Designing a minibinder against a Novosphingobium peptidase A2 domain-containing protein

The starting design is a helical minibinder of 91 residues, set against a Peptidase A2 domain-containing protein from Novosphingobium, or possibly one domain of it.

Target sequence: MRIDSGADRTMIETLRGGTGRRGAWLKLLSEVVALGGPDVEFLRHSERPWSSATFTGARHVIALAFTGRIAVDCGEQFIAALPDHEFTLPGQLVAEATIAAVEYENGPEPRMTVEAELLLLEDC

Starting design: NNSKSKERYMEELVARLKKLAKKKPSSKSLRRTRIRIMALGELAIEEFKKQNPDKAYLERLLEKLEKLAKNPYFREDAKAIIKIIRKLIAQ

Structure prediction before any mutation:
Amino acid sequence: MRIDSGADRTMIETLRGGTGRRGAWLKLLSEVVALGGPDVEFLRHSERPWSSATFTGARHVIALAFTGRIAVDCGEQFIAALPDHEFTLPGQLVAEATIAAVEYENGPEPRMTVEAELLLLEDC
Amino acid sequence: NNSKSKERYMEELVARLKKLAKKKPSSKSLRRTRIRIMALGELAIEEFKKQNPDKAYLERLLEKLEKLAKNPYFREDAKAIIKIIRKLIAQ
């Protein structure tokens, strides 16, 4: 007996039909989350257009949270790895990635929040 | 004076990026490397236009450029760009 979820298929088809910037964003998020590990929490994303004499693209800010000792250790590894990570995105290139902010919070469990900033350029 | 020297170095940096843009590397790997060097140069130009450029940020851009300068195809271009950025930081 096959179970077919129409909502899941529609979402998959929408993602596949999204080319260019949407496909690159989803791949970027996937690679960022993979760097953050299984317990990373996505908080927010913002994007603003960026252009120069030579390039067109966008600056992306991705905010992540790591809650608990194991997740915070993954967050430290994420901070170390992100700036040098070689992204593979359809139609775009990550020219620069940096850790813009790190905040630690104490409480019942330790918590770390990280803001990553990435410059994405449209592929030549 | 510093204003005149800064303007001259900025024009020289732009000219070097334009020269690099005219290269025609045949491989995808080389084309991506050219884009990264150019983008790092453009980010440096953007930073130097600020009232208080962040020197630590500029040094991180230079570190990335130094790694890319190890590619023999781009070595001359990247080193020229690095030299100009260092002169601008020293202003």

The binder's second helix lies across the target's Trp50, Phe55, Leu93 and Leu119 and forms salt bridges with its Arg59 and Glu86. The third helix reaches the target's Asp84 and Glu96. All structures and binding changes here come from computation, not measurement. Each round mutates the binder and compares the result with the working design, the best so far.

Round 1. Arginine 32, in the second helix, rests against target Leu93. Does changing arginine 32 to tryptophan affect binding at all? Prediction: Yes, it weakens it. The variant has no reliable placement on the target. Perhaps the rigid ring fits poorly where a flexible, charged chain lay.

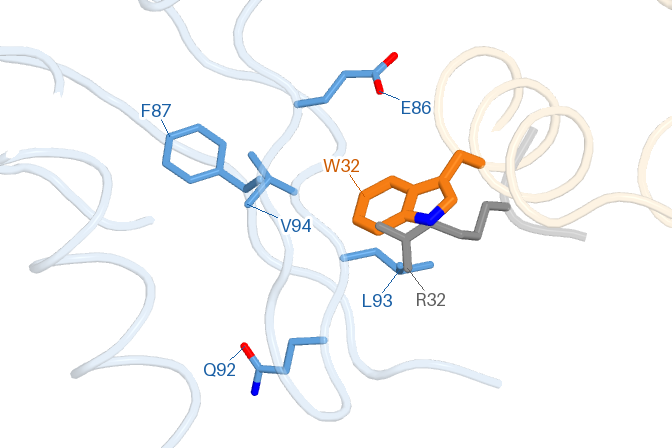
Arginine 32 to tryptophan near target Glu86, Phe87 and Leu93, with the old side chain gray, the new one orange and target residues blue. Each close-up shows one of several predicted models, with close polar atoms joined by dashes; some don't hold up in repeat predictions, and the text doesn't count them.

Round 2. In the third helix, lysine 64 forms a salt bridge with target Glu96 and a hydrogen bond to the Ala97 backbone, while lysine 67 pairs with target Asp84. Does mutating lysine 64 to serine and lysine 67 to arginine gain or lose affinity? Prediction: It gains a great deal, and this becomes the working design. Ser64 hydrogen-bonds to and packs against Glu96, while Arg67 keeps the salt bridge and adds contact with target Pro83. Binder Arg36, Tyr57 and Arg60 gain contacts with the target's Val94 backbone, Arg59 and Ala100 respectively, though binder Glu46 loses its salt bridge to Arg59. The helix may sit better, but this round cannot divide the credit.

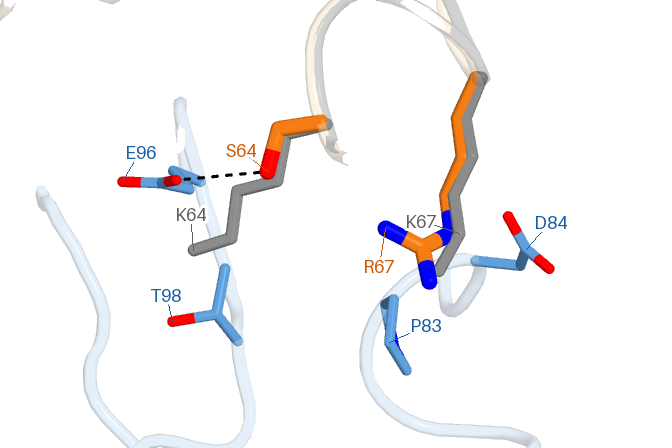
Lysine 64 to serine and lysine 67 to arginine near target Pro83, Asp84 and Glu96, with the old binder overlaid on the new pose.

Round 3. Glutamate 46, in the second helix, hydrogen-bonds to target Trp50. Is glutamate 46 to threonine likely to strengthen binding? Prediction: No, it probably weakens it. Thr46 only grazes Trp50 and seems too short to keep the bond. Binder Glu42 gains a hydrogen bond to the target's Thr54 backbone, but Ser64 loses its packing against target Glu96.

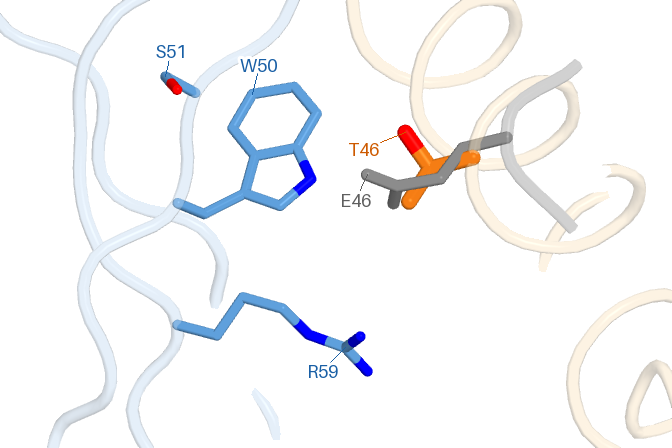
Glutamate 46 to threonine beside target Trp50, Ser51 and Arg59.

Round 4. Leucine 40, in the second helix, lies against target Glu96. Would leucine 40 to glutamate be expected to raise or lower binding? Prediction: Lower it, and sharply. No dependable complex emerges, plausibly because the new negative charge is repelled by Glu96.

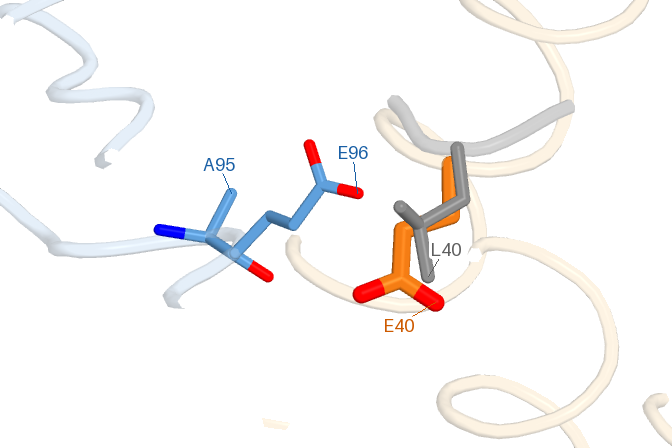
Leucine 40 to glutamate beside target Ala95 and Glu96.

Round 5. Arginine 67 touches target Pro83 and pairs with Asp84. Does the arginine 67 to leucine variant bind more strongly? Prediction: No, it appears to bind far more weakly. Its position on the target becomes uncertain. Leucine cannot form the salt bridge, which suggests that this charge pair helps anchor the third helix.

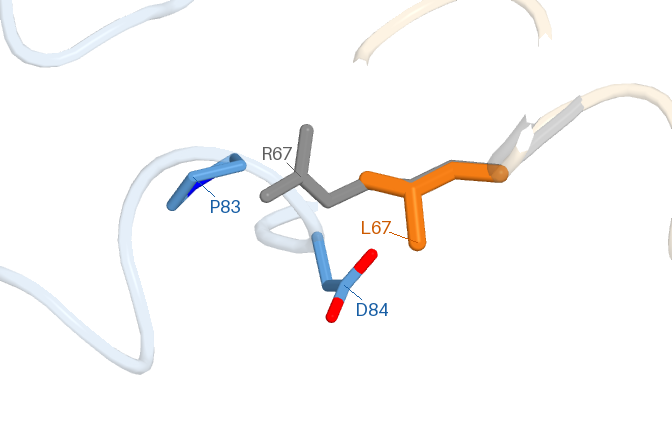
Arginine 67 to leucine near target Pro83 and Asp84, with the variant overlaid on the earlier pose.

Round 6. In the working design, arginine 32 contacts target Leu93 and also hydrogen-bonds to the target's Phe87 backbone. Does arginine 32 to tyrosine make any difference to binding? Prediction: Yes, it weakens it. Tyr32 still meets Leu93, but the backbone bond is gone. Taken with tryptophan, this suggests that the site prefers a flexible hydrogen-bond donor to an aromatic ring.

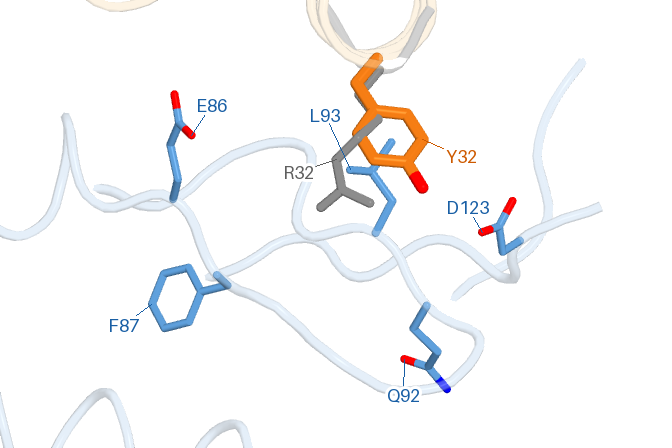
Arginine 32 to tyrosine near target Glu86, Phe87 and Leu93.

Round 7. Glutamate 46 still has its hydrogen bond to target Trp50. Does the glutamate 46 to glutamine variant gain or lose affinity? Prediction: It gains affinity and becomes the working design. Gln46 keeps that bond, packs against the ring and adds a hydrogen bond to the target's Ser51 backbone. Binder Glu42 also bonds to the target's Thr54 backbone, as it did with threonine. The likely advantage is that glutamine has glutamate's reach but can donate hydrogen bonds as well as accept them.

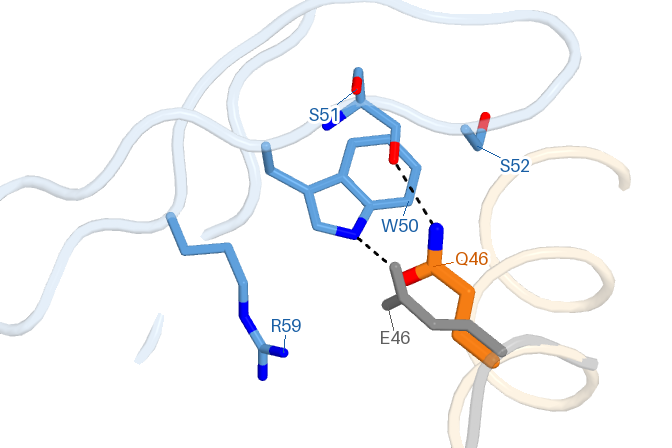
Glutamate 46 to glutamine beside target Trp50, Ser51 and Ser52.

Round 8. Serine 64 sits against target Glu96 and hydrogen-bonds to it. Is serine 64 to alanine likely to strengthen binding? Prediction: No, it probably weakens it. Ala64 hardly reaches Glu96. Since only the hydroxyl is removed, its bond to the carboxylate appears to matter.

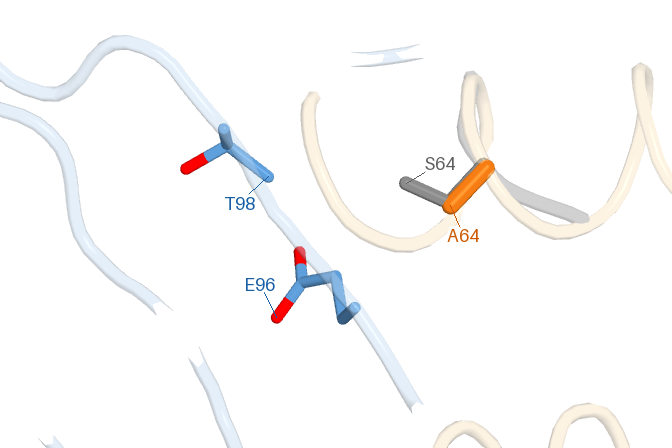
Serine 64 to alanine near target Glu96 and Thr98.

Round 9. Serine 64 remains in place, bonded to target Glu96. Should serine 64 to tyrosine raise or lower binding? Prediction: Lower it, most likely. Tyr64 touches target Pro83, Glu96, Ala97 and Thr98 and hydrogen-bonds to the Pro83 backbone. These extra contacts apparently fail to make up for the lost bond to Glu96.

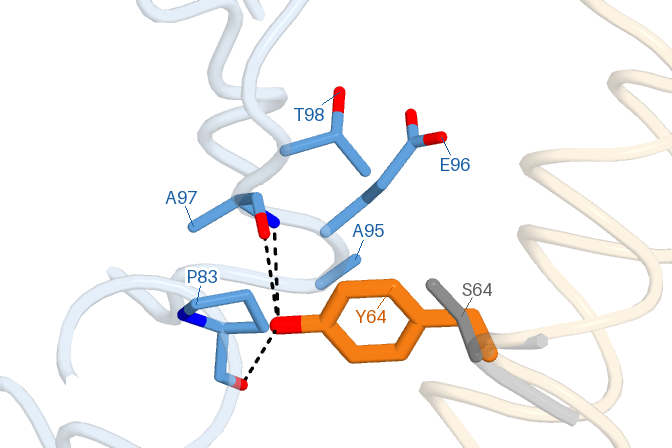
Serine 64 to tyrosine among target Pro83, Glu96, Ala97 and Thr98.

Round 10. Arginine 8, in the first helix, has no lasting target contact, while serine 64 bonds to target Glu96. Do arginine 8 to serine and serine 64 to leucine together give stronger binding? Prediction: No, binding appears much weaker. Ser8 stays clear of the target, and Leu64 merely brushes Glu96. Binder Arg36, Leu40 and Arg60 lose their packing against target Ala95, Glu96 and Ala100 respectively. A nonpolar group replacing the hydroxyl is the likelier cause, though the mutations are not separated.

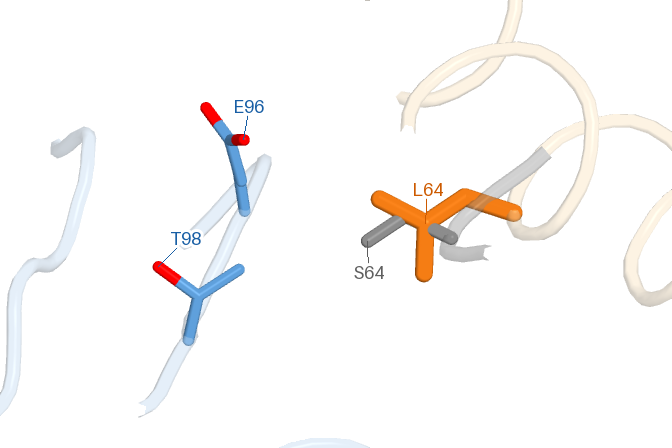
Serine 64 to leucine near target Glu96 and Thr98.

Round 11. Arginine 67 contacts target Pro83 and Asp84, while leucine 88, in the fourth helix, has no steady target partner. Do arginine 67 to lysine and leucine 88 to isoleucine alter binding at all? Prediction: Yes, they weaken it. Lys67 keeps the salt bridge but loses Pro83, and Ile88 stays off the interface. Binder Arg60 loses its contact with target Ala100 and its salt bridge to Glu117. Arginine may offer useful packing beyond its charge, although Ile88 could share the blame.

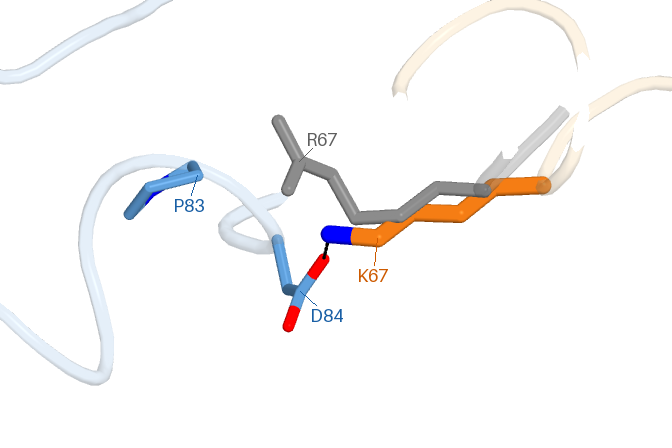
Arginine 67 to lysine near target Pro83 and Asp84.

Round 12. Glutamine 46 lies against target Trp50 and hydrogen-bonds to both it and the Ser51 backbone. Does glutamine 46 to isoleucine gain or lose affinity? Prediction: It loses a great deal. The binder adopts a different pose, with no stable target contact for Ile46. Like threonine, this short, branched side chain probably cannot supply the hydrogen bonds available here.

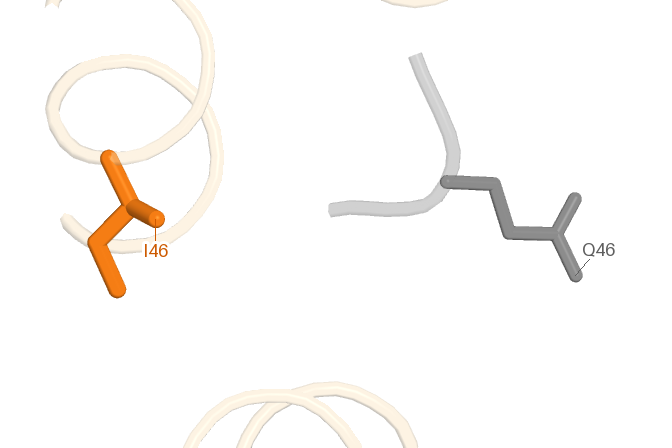
Glutamine 46 to isoleucine, with the old binder overlaid on the new pose.

Round 13. Leucine 40 rests against target Glu96. Is leucine 40 to isoleucine likely to strengthen binding? Prediction: Yes, likely, and the mutation joins the working design. Ile40 meets the same residue, so the contacts do not explain the gain. Its different branching may simply fit better.

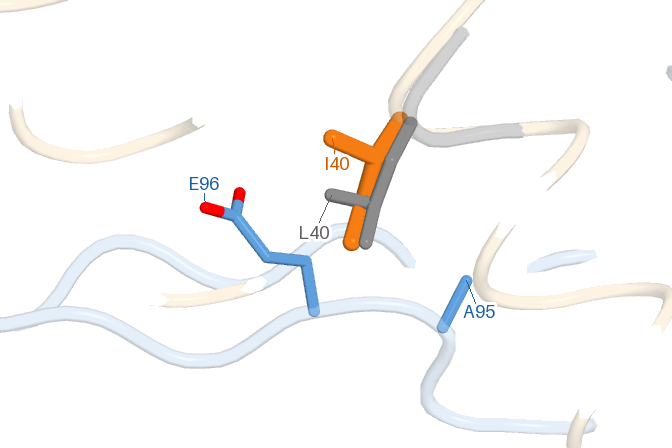
Leucine 40 to isoleucine beside target Ala95 and Glu96.

Round 14. Leucine 61, in the third helix, makes only marginal contact with target Glu96. Would leucine 61 to histidine be expected to raise or lower binding? Prediction: Raise it, most likely, so it is carried forward. His61 hydrogen-bonds to Glu96, binder Arg36 gains packing against target Leu93, and Arg60 bonds to target Thr98. The carboxylate probably benefits from another polar partner alongside Ser64.

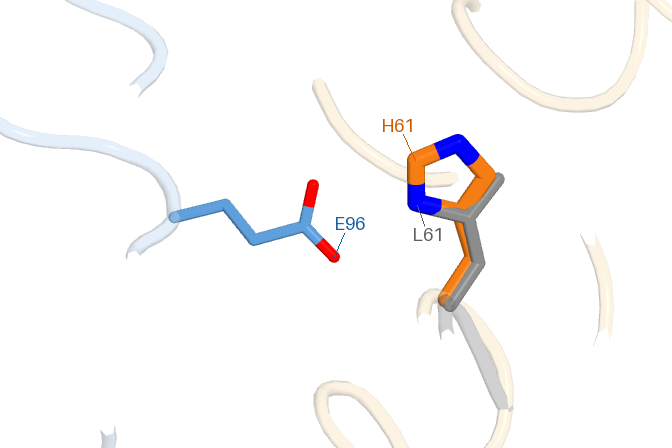
Leucine 61 to histidine beside target Glu96.

Round 15. In the second helix, arginine 36 pairs with target Glu86, touches Leu93 and Ala95, and hydrogen-bonds to the Val94 backbone. Alanine 39 sits against target Phe55. Does the variant with arginine 36 to alanine and alanine 39 to serine bind more strongly? Prediction: No, it appears far weaker. Neither new residue holds a target contact. Removing arginine's reach, placing a hydroxyl at a nonpolar spot, or both could be responsible.

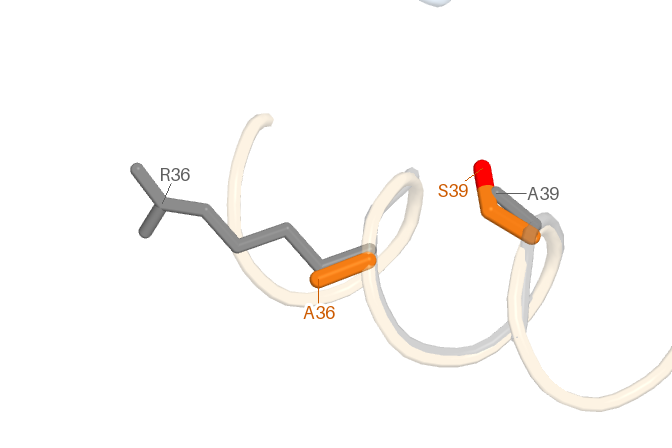
Arginine 36 to alanine and alanine 39 to serine, with the old binder overlaid on the new pose.

Round 16. Arginine 36 retains its contacts with target Glu86, Leu93, Val94 and Ala95. Does arginine 36 to glutamine do anything to binding? Prediction: Not really, it is about neutral, and arginine stays. Gln36 keeps the Val94 backbone bond and the Ala95 contact but gives up Glu86 and Leu93. The salt bridge thus seems dispensable, provided the side chain still reaches the target strand.

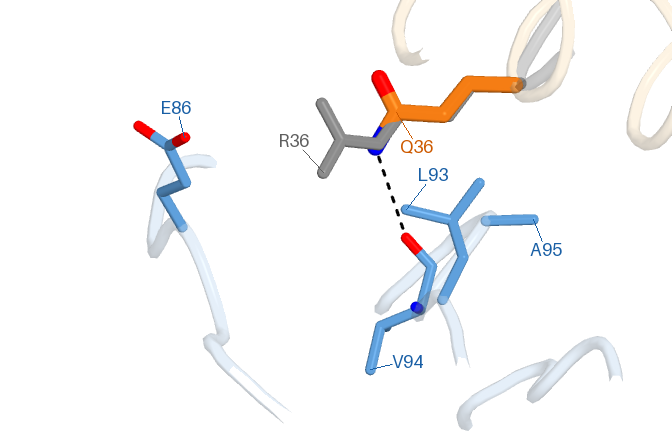
Arginine 36 to glutamine near target Glu86, Leu93, Val94 and Ala95.

Round 17. Alanine 39 lies against target Phe55. Does alanine 39 to methionine gain or lose affinity? Prediction: It loses heavily. The variant finds no convincing binding position, probably because there is too little room for a long side chain.

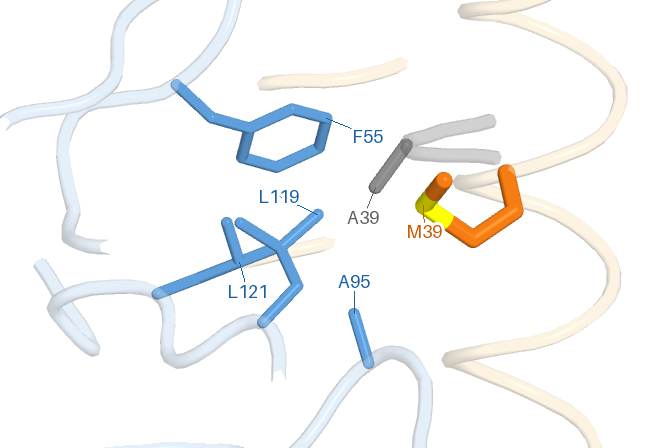
Alanine 39 to methionine near target Phe55, Ala95, Leu119 and Leu121.

The best design overall comes from round 14 and carries Ile40, Gln46, His61, Ser64 and Arg67. It is predicted to bind far better than the starting design, with a confidently modelled interface.

Final design: NNSKSKERYMEELVARLKKLAKKKPSSKSLRRTRIRIMAIGELAIQEFKKQNPDKAYLERHLESLERLAKNPYFREDAKAIIKIIRKLIAQ

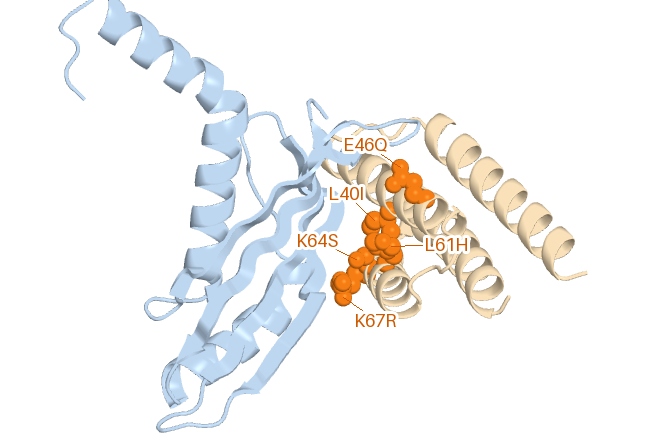
The final complex, with the target pale blue, the binder pale orange and the side chains that differ from the start as orange spheres.

The predictions favor a binder that combines close nonpolar packing with well-placed hydrogen bonds. In the second helix, binder Ile35, Met38 and a small Ala39 cover target Phe55, while Leu43 meets target Trp50 and Leu119. Position 46 does best with glutamine's long, neutral amide beside target Trp50 and Ser51. Position 36 accepts arginine or glutamine, either of which reaches the target's Val94 backbone, and position 32 prefers arginine.

Around target Glu96, the favored arrangement is nonpolar Ile40 with two hydrogen-bonding partners, His61 and the compact Ser64. Position 67 needs a positive charge for target Asp84, preferably arginine, which also covers Pro83. Binder Glu42, Tyr57 and Arg60 add polar contacts, though they are never mutated here.

The predictions argue against aromatic rings at 32, bulk at 39, negative charge at 40, short branched side chains at 46, nonpolar or bulky residues at 64, and loss of the charge at 67.